# Design review: an antibody Fv against a Bacteroidales helix-turn-helix protein

The surface covered by this antibody Fv comprised a short loop, the helices on either side of it and the end of another helix. It belonged to the target, a DNA-binding helix-turn-helix protein from Bacteroidales.

Target sequence: MNIKEQIQKRGFTVSQVAALMTNKNGGKGITQSSLSQIINGNPSLDKLKEIASIIGISVSELLQDETSNIIICPVCGAKLELNKKEE

Starting Fv: VH: QVQLVQSGAEVKKPGASVKVSCKASGYTFTDYVISWVRQAPGQGIEWMGWIEPETGETNYAQKVQGRVTMTTDRSTSTAYMDLRSLRSDDTAVYYCARSYWTEGGIRMGEIMFGVWGQGTTVTVSS VL: DVVMTQSPLSLPVTLGQPASISCRSSQSLLYKNRNNALNWFQQRPGQSPRRLIYKASSRSSGVPDRFSGSGSGTDFTLKISRVEAEDVGFYYCMQGLQTPFTFGGGTKVEIK

Folding the sequences together gives this model.
Amino acid sequence: MNIKEQIQKRGFTVSQVAALMTNKNGGKGITQSSLSQIINGNPSLDKLKEIASIIGISVSELLQDETSNIIICPVCGAKLELNKKEE
Amino acid sequence: QVQLVQSGAEVKKPGASVKVSCKASGYTFTDYVISWVRQAPGQGIEWMGWIEPETGETNYAQKVQGRVTMTTDRSTSTAYMDLRSLRSDDTAVYYCARSYWTEGGIRMGEIMFGVWGQGTTVTVSS
Amino acid sequence: DVVMTQSPLSLPVTLGQPASISCRSSQSLLYKNRNNALNWFQQRPGQSPRRLIYKASSRSSGVPDRFSGSGSGTDFTLKISRVEAEDVGFYYCMQGLQTPFTFGGGTKVEIK
């Protein structure tokens, strides 16, 4: 999962999202370095929801990566690949 | 008043590299993202990527990923686009364009490329 | 990638008559139910592109009011109410919703 890649895919820089995040005083704007620390660490669900809302996608889309087509079999625990596409 | 002035035309052989400059004036250079686009002869316009001068953050189009490096020199307010391993289909006019900085909730993609450089013709021929 | 389809590719017009250019995107360009990430550019012969319209319908500073943009979601239109000689050139739509940012194939406007 790479939150920075999802931010960039939606046409934002990290600085631009940071400027729209809610600071601790309830106003708009945190520093780019603060947001970088959040996205490189373990962001809370509330922070993920805020980032996703700013860039206009769902939290599940925000957390998606190139291997999102892999699921865990509920019976055997094996990793399964879903890349058989239909037209 | 706001201007982007690019370096002159280049003629290159396949396999070479080209570095195009884009000098900004009339605004605070570090406040805006610089994008690079290109237009092959008789063809449409293709976005290549951007750079944010304040942080050095880049985003490259997949078609040129691995061959392009975008940089800035903040002391001269100049952006650079370096394209390596040139091929004949890299022949195009290359433009820098200023992407709008979002304030008050306006996102970049809603207001794009309000200022363009004059273009730099790059010809790749054997 | 978001595919942008413009029509027509060539648009010969008579001076003083209206012109209309269509742009369709392969997915909605509406950001958070607010603004469409759709821009229109004019490229006169031998010149750099110039932005005419942003947010689908807002004119850039210095653009004559004979240019108007409309549409939402996936269907957009650029209209020139009365074509003038200086309007000759290529017109491009561009989506800015997601990277790679993509342009329509262009429409050549010329006086017949």

Binder residues are labelled VH or VL and numbered sequentially along each chain. Each round made substitutions in the parent, the best design up to that point. All structures and binding effects described here came from computation rather than experiment.

## 1. VH W101V and VL Y31F

VH W101V with VL Y31F was computed to be favorable, and the variant became the parent. In CDR-H3, the tryptophan had rested against target S15 and Q16, whereas valine only grazed Q16. In CDR-L1, phenylalanine stayed against target F12, I55 and G56 but lost the tyrosine's contact with I54, including a hydrogen bond to its backbone. Hydrogen bonds from VH N59 and VL Q98 also disappeared, so the contacts did not explain the gain.

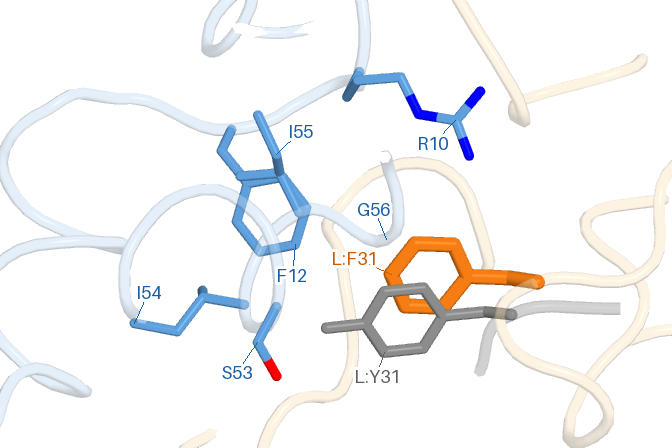
VL Y31F, with the old side chain in gray, the new one in orange and target residues, including F12, I54, I55 and G56, in blue. Throughout, dashed lines are the polar contacts of just the one model drawn; some don't hold up in repeat predictions, and the text doesn't count them.

## 2. VH E57M and VH G104M

Together, VH E57M and VH G104M were computed to be strongly unfavorable, and the parent was kept. VH E57 in CDR-H2 had lain against target K4, T13 and V14 and hydrogen-bonded to Q8 and the V14 backbone. VH G104 in CDR-H3 had hardly reached target L20. The variant could not be placed reliably on the target. Methionine cannot reproduce a carboxylate's hydrogen bonds, which offered one possible cause.

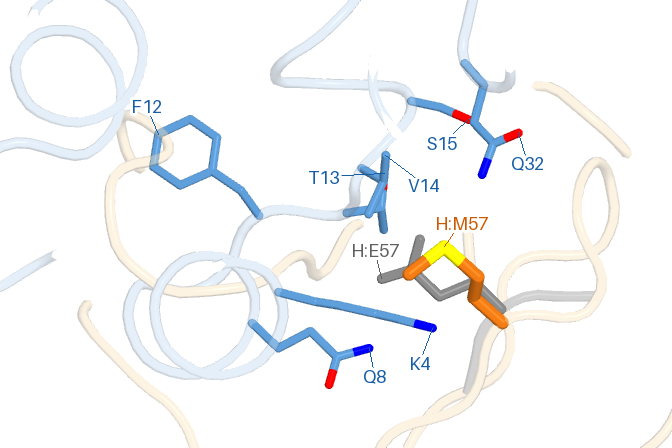
VH E57M, overlaid on the parent's pose, near target K4, Q8, T13 and V14.

## 3. VL F31P and VL T99D

The pairing of VL F31P with VL T99D was computed to be strongly unfavorable and was dropped. In the parent, VL F31 had covered target F12, I55 and G56, while VL T99 in CDR-L3 shared a backbone hydrogen bond with target K9. No dependable model of the new complex emerged. Proline removed an aromatic ring and may have distorted CDR-L1, though the new charge in CDR-L3 could also have contributed.

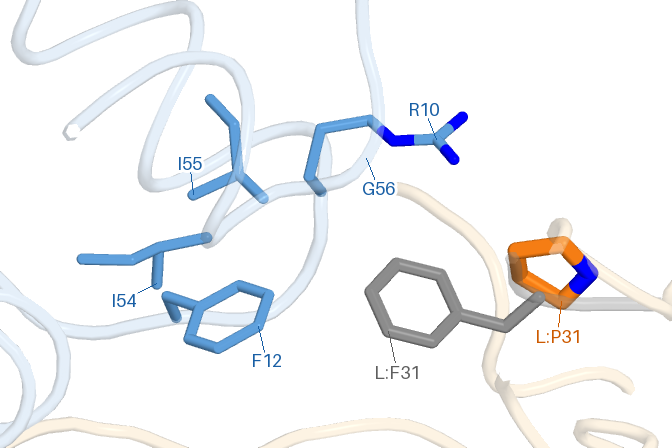
VL F31P, overlaid on the parent's pose, near target F12, I55 and G56.

## 4. VH G104P and VH R107P

Two CDR-H3 prolines, VH G104P and VH R107P, were computed to be favorable and were carried forward. VH P104 settled against target A19 and L20, where glycine had only brushed L20. VH P107 gave up the arginine's hydrogen bond to the target R10 backbone but touched G11 as well as F12. Elsewhere, VL K32 gained a hydrogen bond to the target I54 backbone, and VL Q98 regained one to target R10. The prolines probably supplied compact nonpolar surface and may have stiffened the loop.

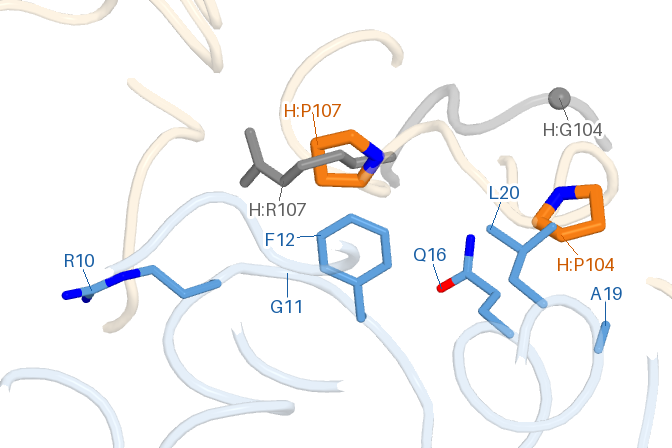
VH G104P and R107P, with the old binder overlaid on the new pose, near target G11, F12, A19 and L20.

## 5. VH T55L and VH T58I

In CDR-H2, VH T55L and VH T58I were computed to be about neutral, so the parent stood. Leucine met target Q32 as threonine had, and VH position 58 kept its hydrogen bond to target Q8, which used the binder's backbone. VH E52 lost its hydrogen bonds to target T13 and S15, suggesting that they were dispensable or that their loss was offset.

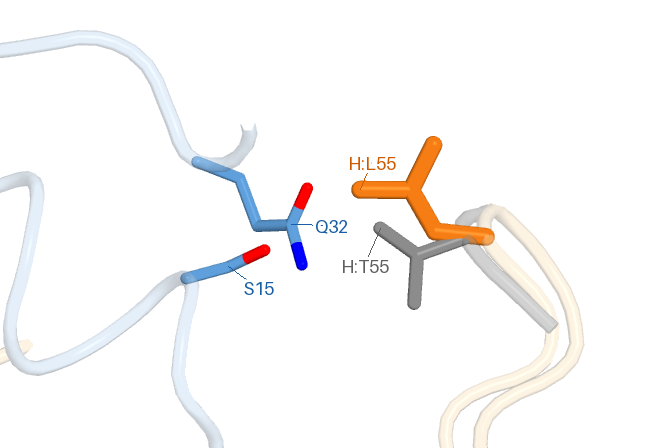
VH T55L beside target S15 and Q32.

## 6. VH E57Q and VL Q98Y

Combining VH E57Q with VL Q98Y was computed to be strongly unfavorable, and neither was retained. Although similar in size to glutamate, VH Q57 lost the hydrogen bonds to target Q8 and the V14 backbone and made only glancing contacts. In CDR-L3, VL Y98 still hydrogen-bonded to target R10, with its packing shifted from K9 to R10. The heavier losses at VH 57 suggested a need for the carboxylate, a strong acceptor whose charge may also have complemented target K4.

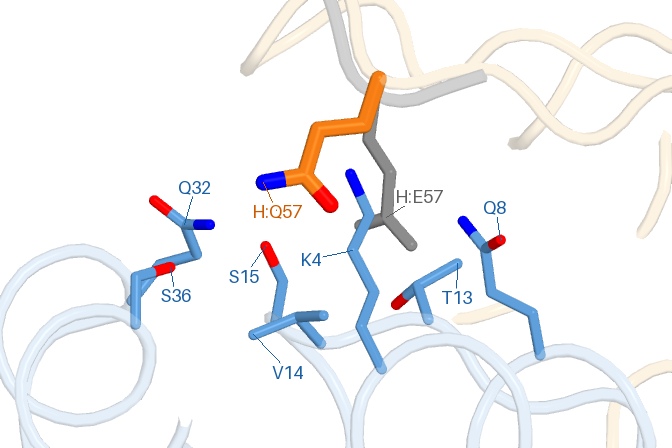
VH E57Q beside target K4, Q8, V14 and Q32.

## 7. VH G105L and VL F31A

VH G105L plus VL F31A was computed to be unfavorable, leaving the parent in place. In CDR-H3, leucine made firm contact with target L20, which glycine had only skimmed. VL A31, however, no longer reached target F12, I55 or G56, and VL K32 and VL Q98 each lost a hydrogen bond. Removing the ring plausibly cost more than the leucine could return.

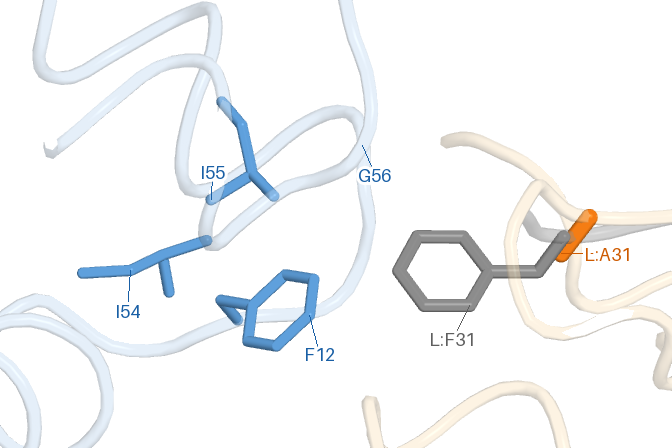
VL F31A beside target F12, I55 and G56.

## 8. VH E57P and VL Q98Y

The variant carrying VH E57P and VL Q98Y was computed to be strongly unfavorable and was set aside. Proline touched target Q32 but replaced none of the glutamate's contacts, and the tyrosine lay against target R10 without a hydrogen bond. This again suggested a need for VH E57, although VL Q98Y was also present in round 6 and could have contributed to both results.

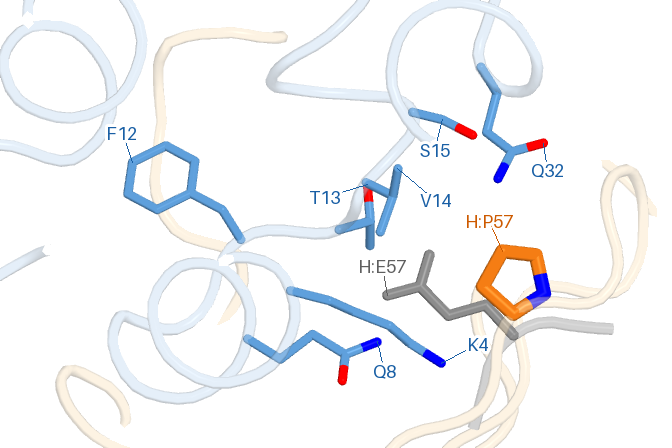
VH E57P beside target Q8, V14 and Q32.

## 9. VH E103Y and VL K32E

Introducing VH E103Y and VL K32E was computed to be strongly unfavorable, and the parent was unchanged. In CDR-H3, VH Y103 lost the backbone hydrogen bond to target Q16 and found no lasting contact. In CDR-L1, VL E32 still touched target G56 but lost the lysine's hydrogen bonds to the S53 and I54 backbone. Carbonyls exposed at the end of a helix suit a positive donor, so a carboxylate was probably a poor match.

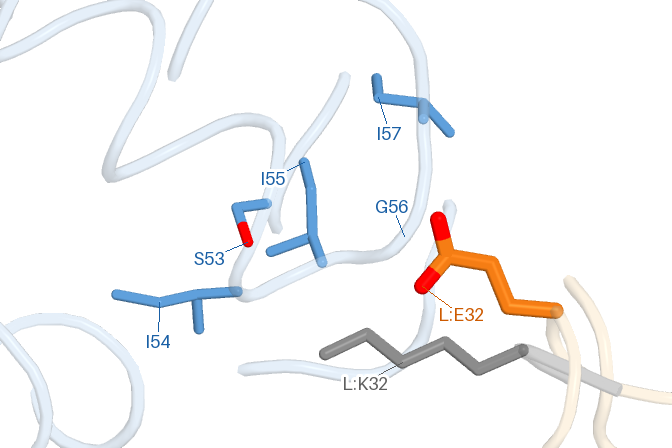
VL K32E beside target S53, I54 and G56.

## 10. VH N59K and VH P104Y

VH N59K and VH P104Y were jointly computed to be strongly unfavorable and were discarded. VH N59 in CDR-H2 had rested on target Q8, and VH P104 on target A19 and L20. The variant's placement was too uncertain to assign contacts. Tyrosine may have been too bulky, or lysine may have been repelled by the target's nearby basic residues.

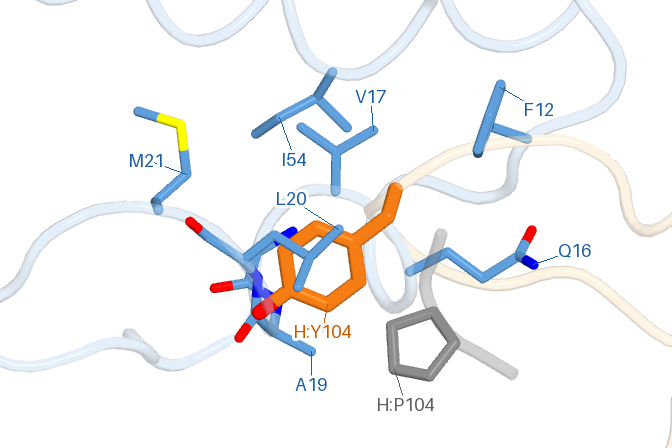
VH P104Y, overlaid on the parent's pose, near target Q16, A19 and L20.

## 11. VH V101W and VH P104G

Restoring two starting residues through VH V101W and VH P104G was computed to be unfavorable, so valine and proline stayed. Tryptophan contacted target Q16, as valine did in this parent, while glycine lost target A19 and only grazed L20. The lost proline packing was the likelier cause, although the two reversions were not separated.

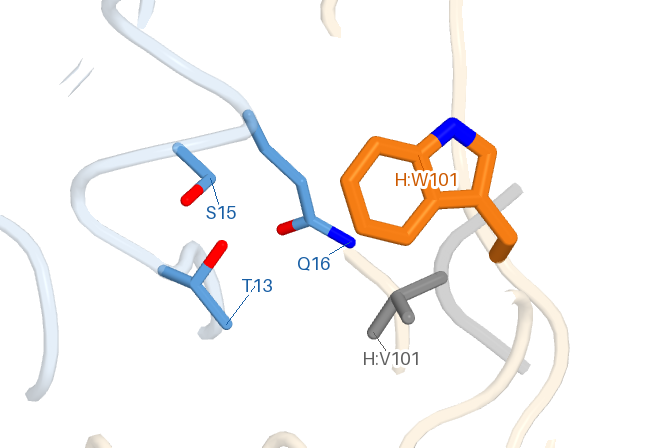
VH V101W beside target T13, S15 and Q16.

## 12. VH G105T and VH M112G

The CDR-H3 pair VH G105T and VH M112G was computed to be favorable and defined the new parent. Threonine sat against target L20, much as leucine had in round 7, but now with VL F31 intact. VH P104 also reached target Q16, and VL T99 traded packing against target K9 for a hydrogen bond to the Q8 backbone. VH position 112 had no stable target contact before or after, so any effect there was presumably indirect.

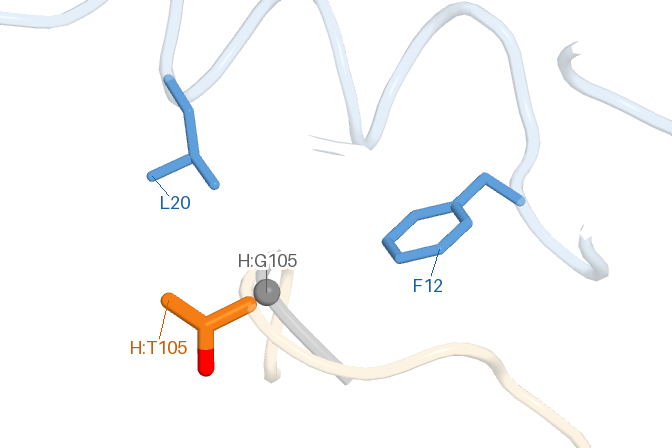
VH G105T beside target F12 and L20.

## 13. VL K32R and VL Q98P

With VL K32R and VL Q98P, the change was computed to be unfavorable, and the parent was retained. Arginine preserved the positive charge but lost the hydrogen bonds to the target S53 and I54 backbone, suggesting that lysine's geometry mattered too. Proline lost the glutamine's hydrogen bond to target R10 and kept only faint contact with K9. Either loss could have accounted for the result.

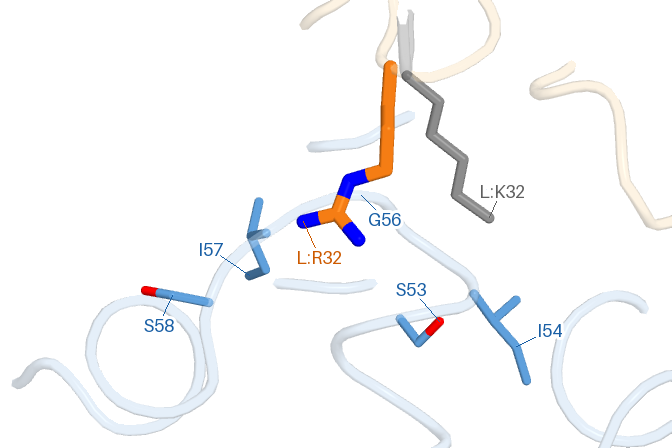
VL K32R beside target S53, I54 and G56.

## 14. VH Y100P and VH M108F

VH Y100P with VH M108F, both in CDR-H3, was computed to be favorable, and both substitutions were adopted. VH F108 kept the methionine's packing and backbone hydrogen bond with target G11 and extended across F12 and T13. A flat ring probably covered this loop better than a flexible chain. VH position 100 made no persistent target contact as either residue, though proline may have helped shape CDR-H3.

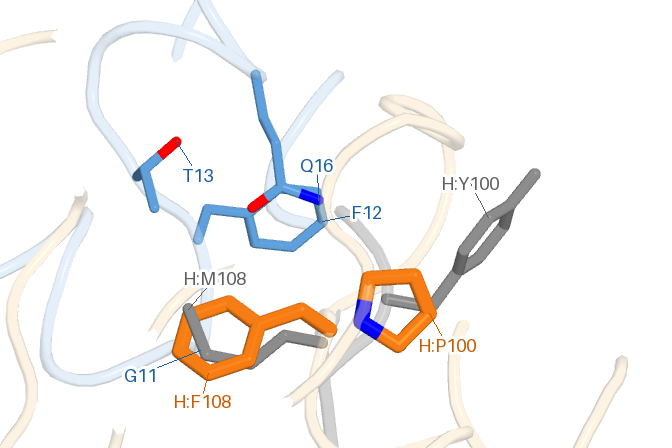
VH M108F and Y100P with target G11, F12, T13 and Q16.

## 15. VL F31S and VL L97Q

The polar substitutions VL F31S and VL L97Q were computed to be unfavorable and were not kept. Serine lost the ring's contacts with target F12, I55 and G56, as alanine had. VL position 97 in CDR-L3 only skimmed target K9 and R10 after the change, much as before, and VL T99 lost its hydrogen bond to the target Q8 backbone. The missing aromatic surface was again the simplest explanation.

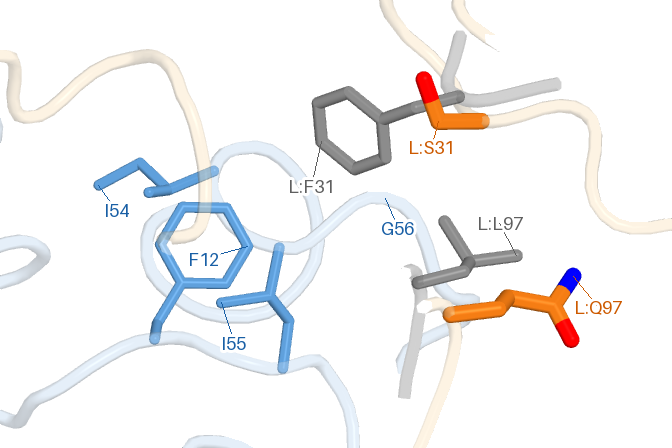
VL F31S and L97Q with target F12, I54, I55 and G56.

## The resulting design

The best design came from round 14 and was computed to be far more favorable than the start, with a confidently predicted interface. It carried VH Y100P, W101V, G104P, G105T, R107P, M108F and M112G, together with VL Y31F.

Final Fv: VH: QVQLVQSGAEVKKPGASVKVSCKASGYTFTDYVISWVRQAPGQGIEWMGWIEPETGETNYAQKVQGRVTMTTDRSTSTAYMDLRSLRSDDTAVYYCARSPVTEPTIPFGEIGFGVWGQGTTVTVSS VL: DVVMTQSPLSLPVTLGQPASISCRSSQSLLFKNRNNALNWFQQRPGQSPRRLIYKASSRSSGVPDRFSGSGSGTDFTLKISRVEAEDVGFYYCMQGLQTPFTFGGGTKVEIK

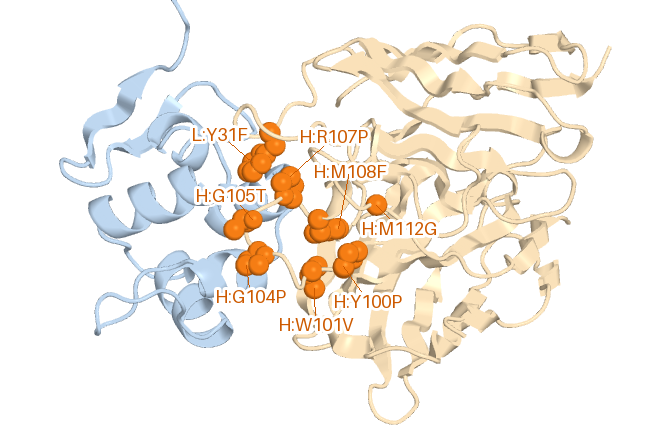
The whole final complex, with the target in pale blue, the binder in pale orange and side chains that differ from the start as orange spheres.

## What the predictions favored

Because substitutions came in pairs, preferences at single positions remained inferences. In CDR-H3, the predictions favored close, largely nonpolar packing: VH P107 and an aromatic VH F108 over the target's G11 to T13 loop, and compact VH V101, P104 and T105 along target Q16, A19 and L20.

Around that center, they favored a carboxylate at VH 57 for target Q8 and the V14 backbone, an aromatic ring at VL 31 for target F12, I55 and G56, and lysine at VL 32 for the target S53 and I54 backbone. VH W50, N59 and E103 and VL T99 supplied further contacts, while VH 55 and 58 accepted larger aliphatic residues without benefit.

The predictions argued against replacing VH E57 or VL K32, even conservatively, and against removing the aromatic ring at VL 31. They also disfavored variants with tyrosine or proline at VL 98, or with glycine, methionine or tyrosine at VH 104.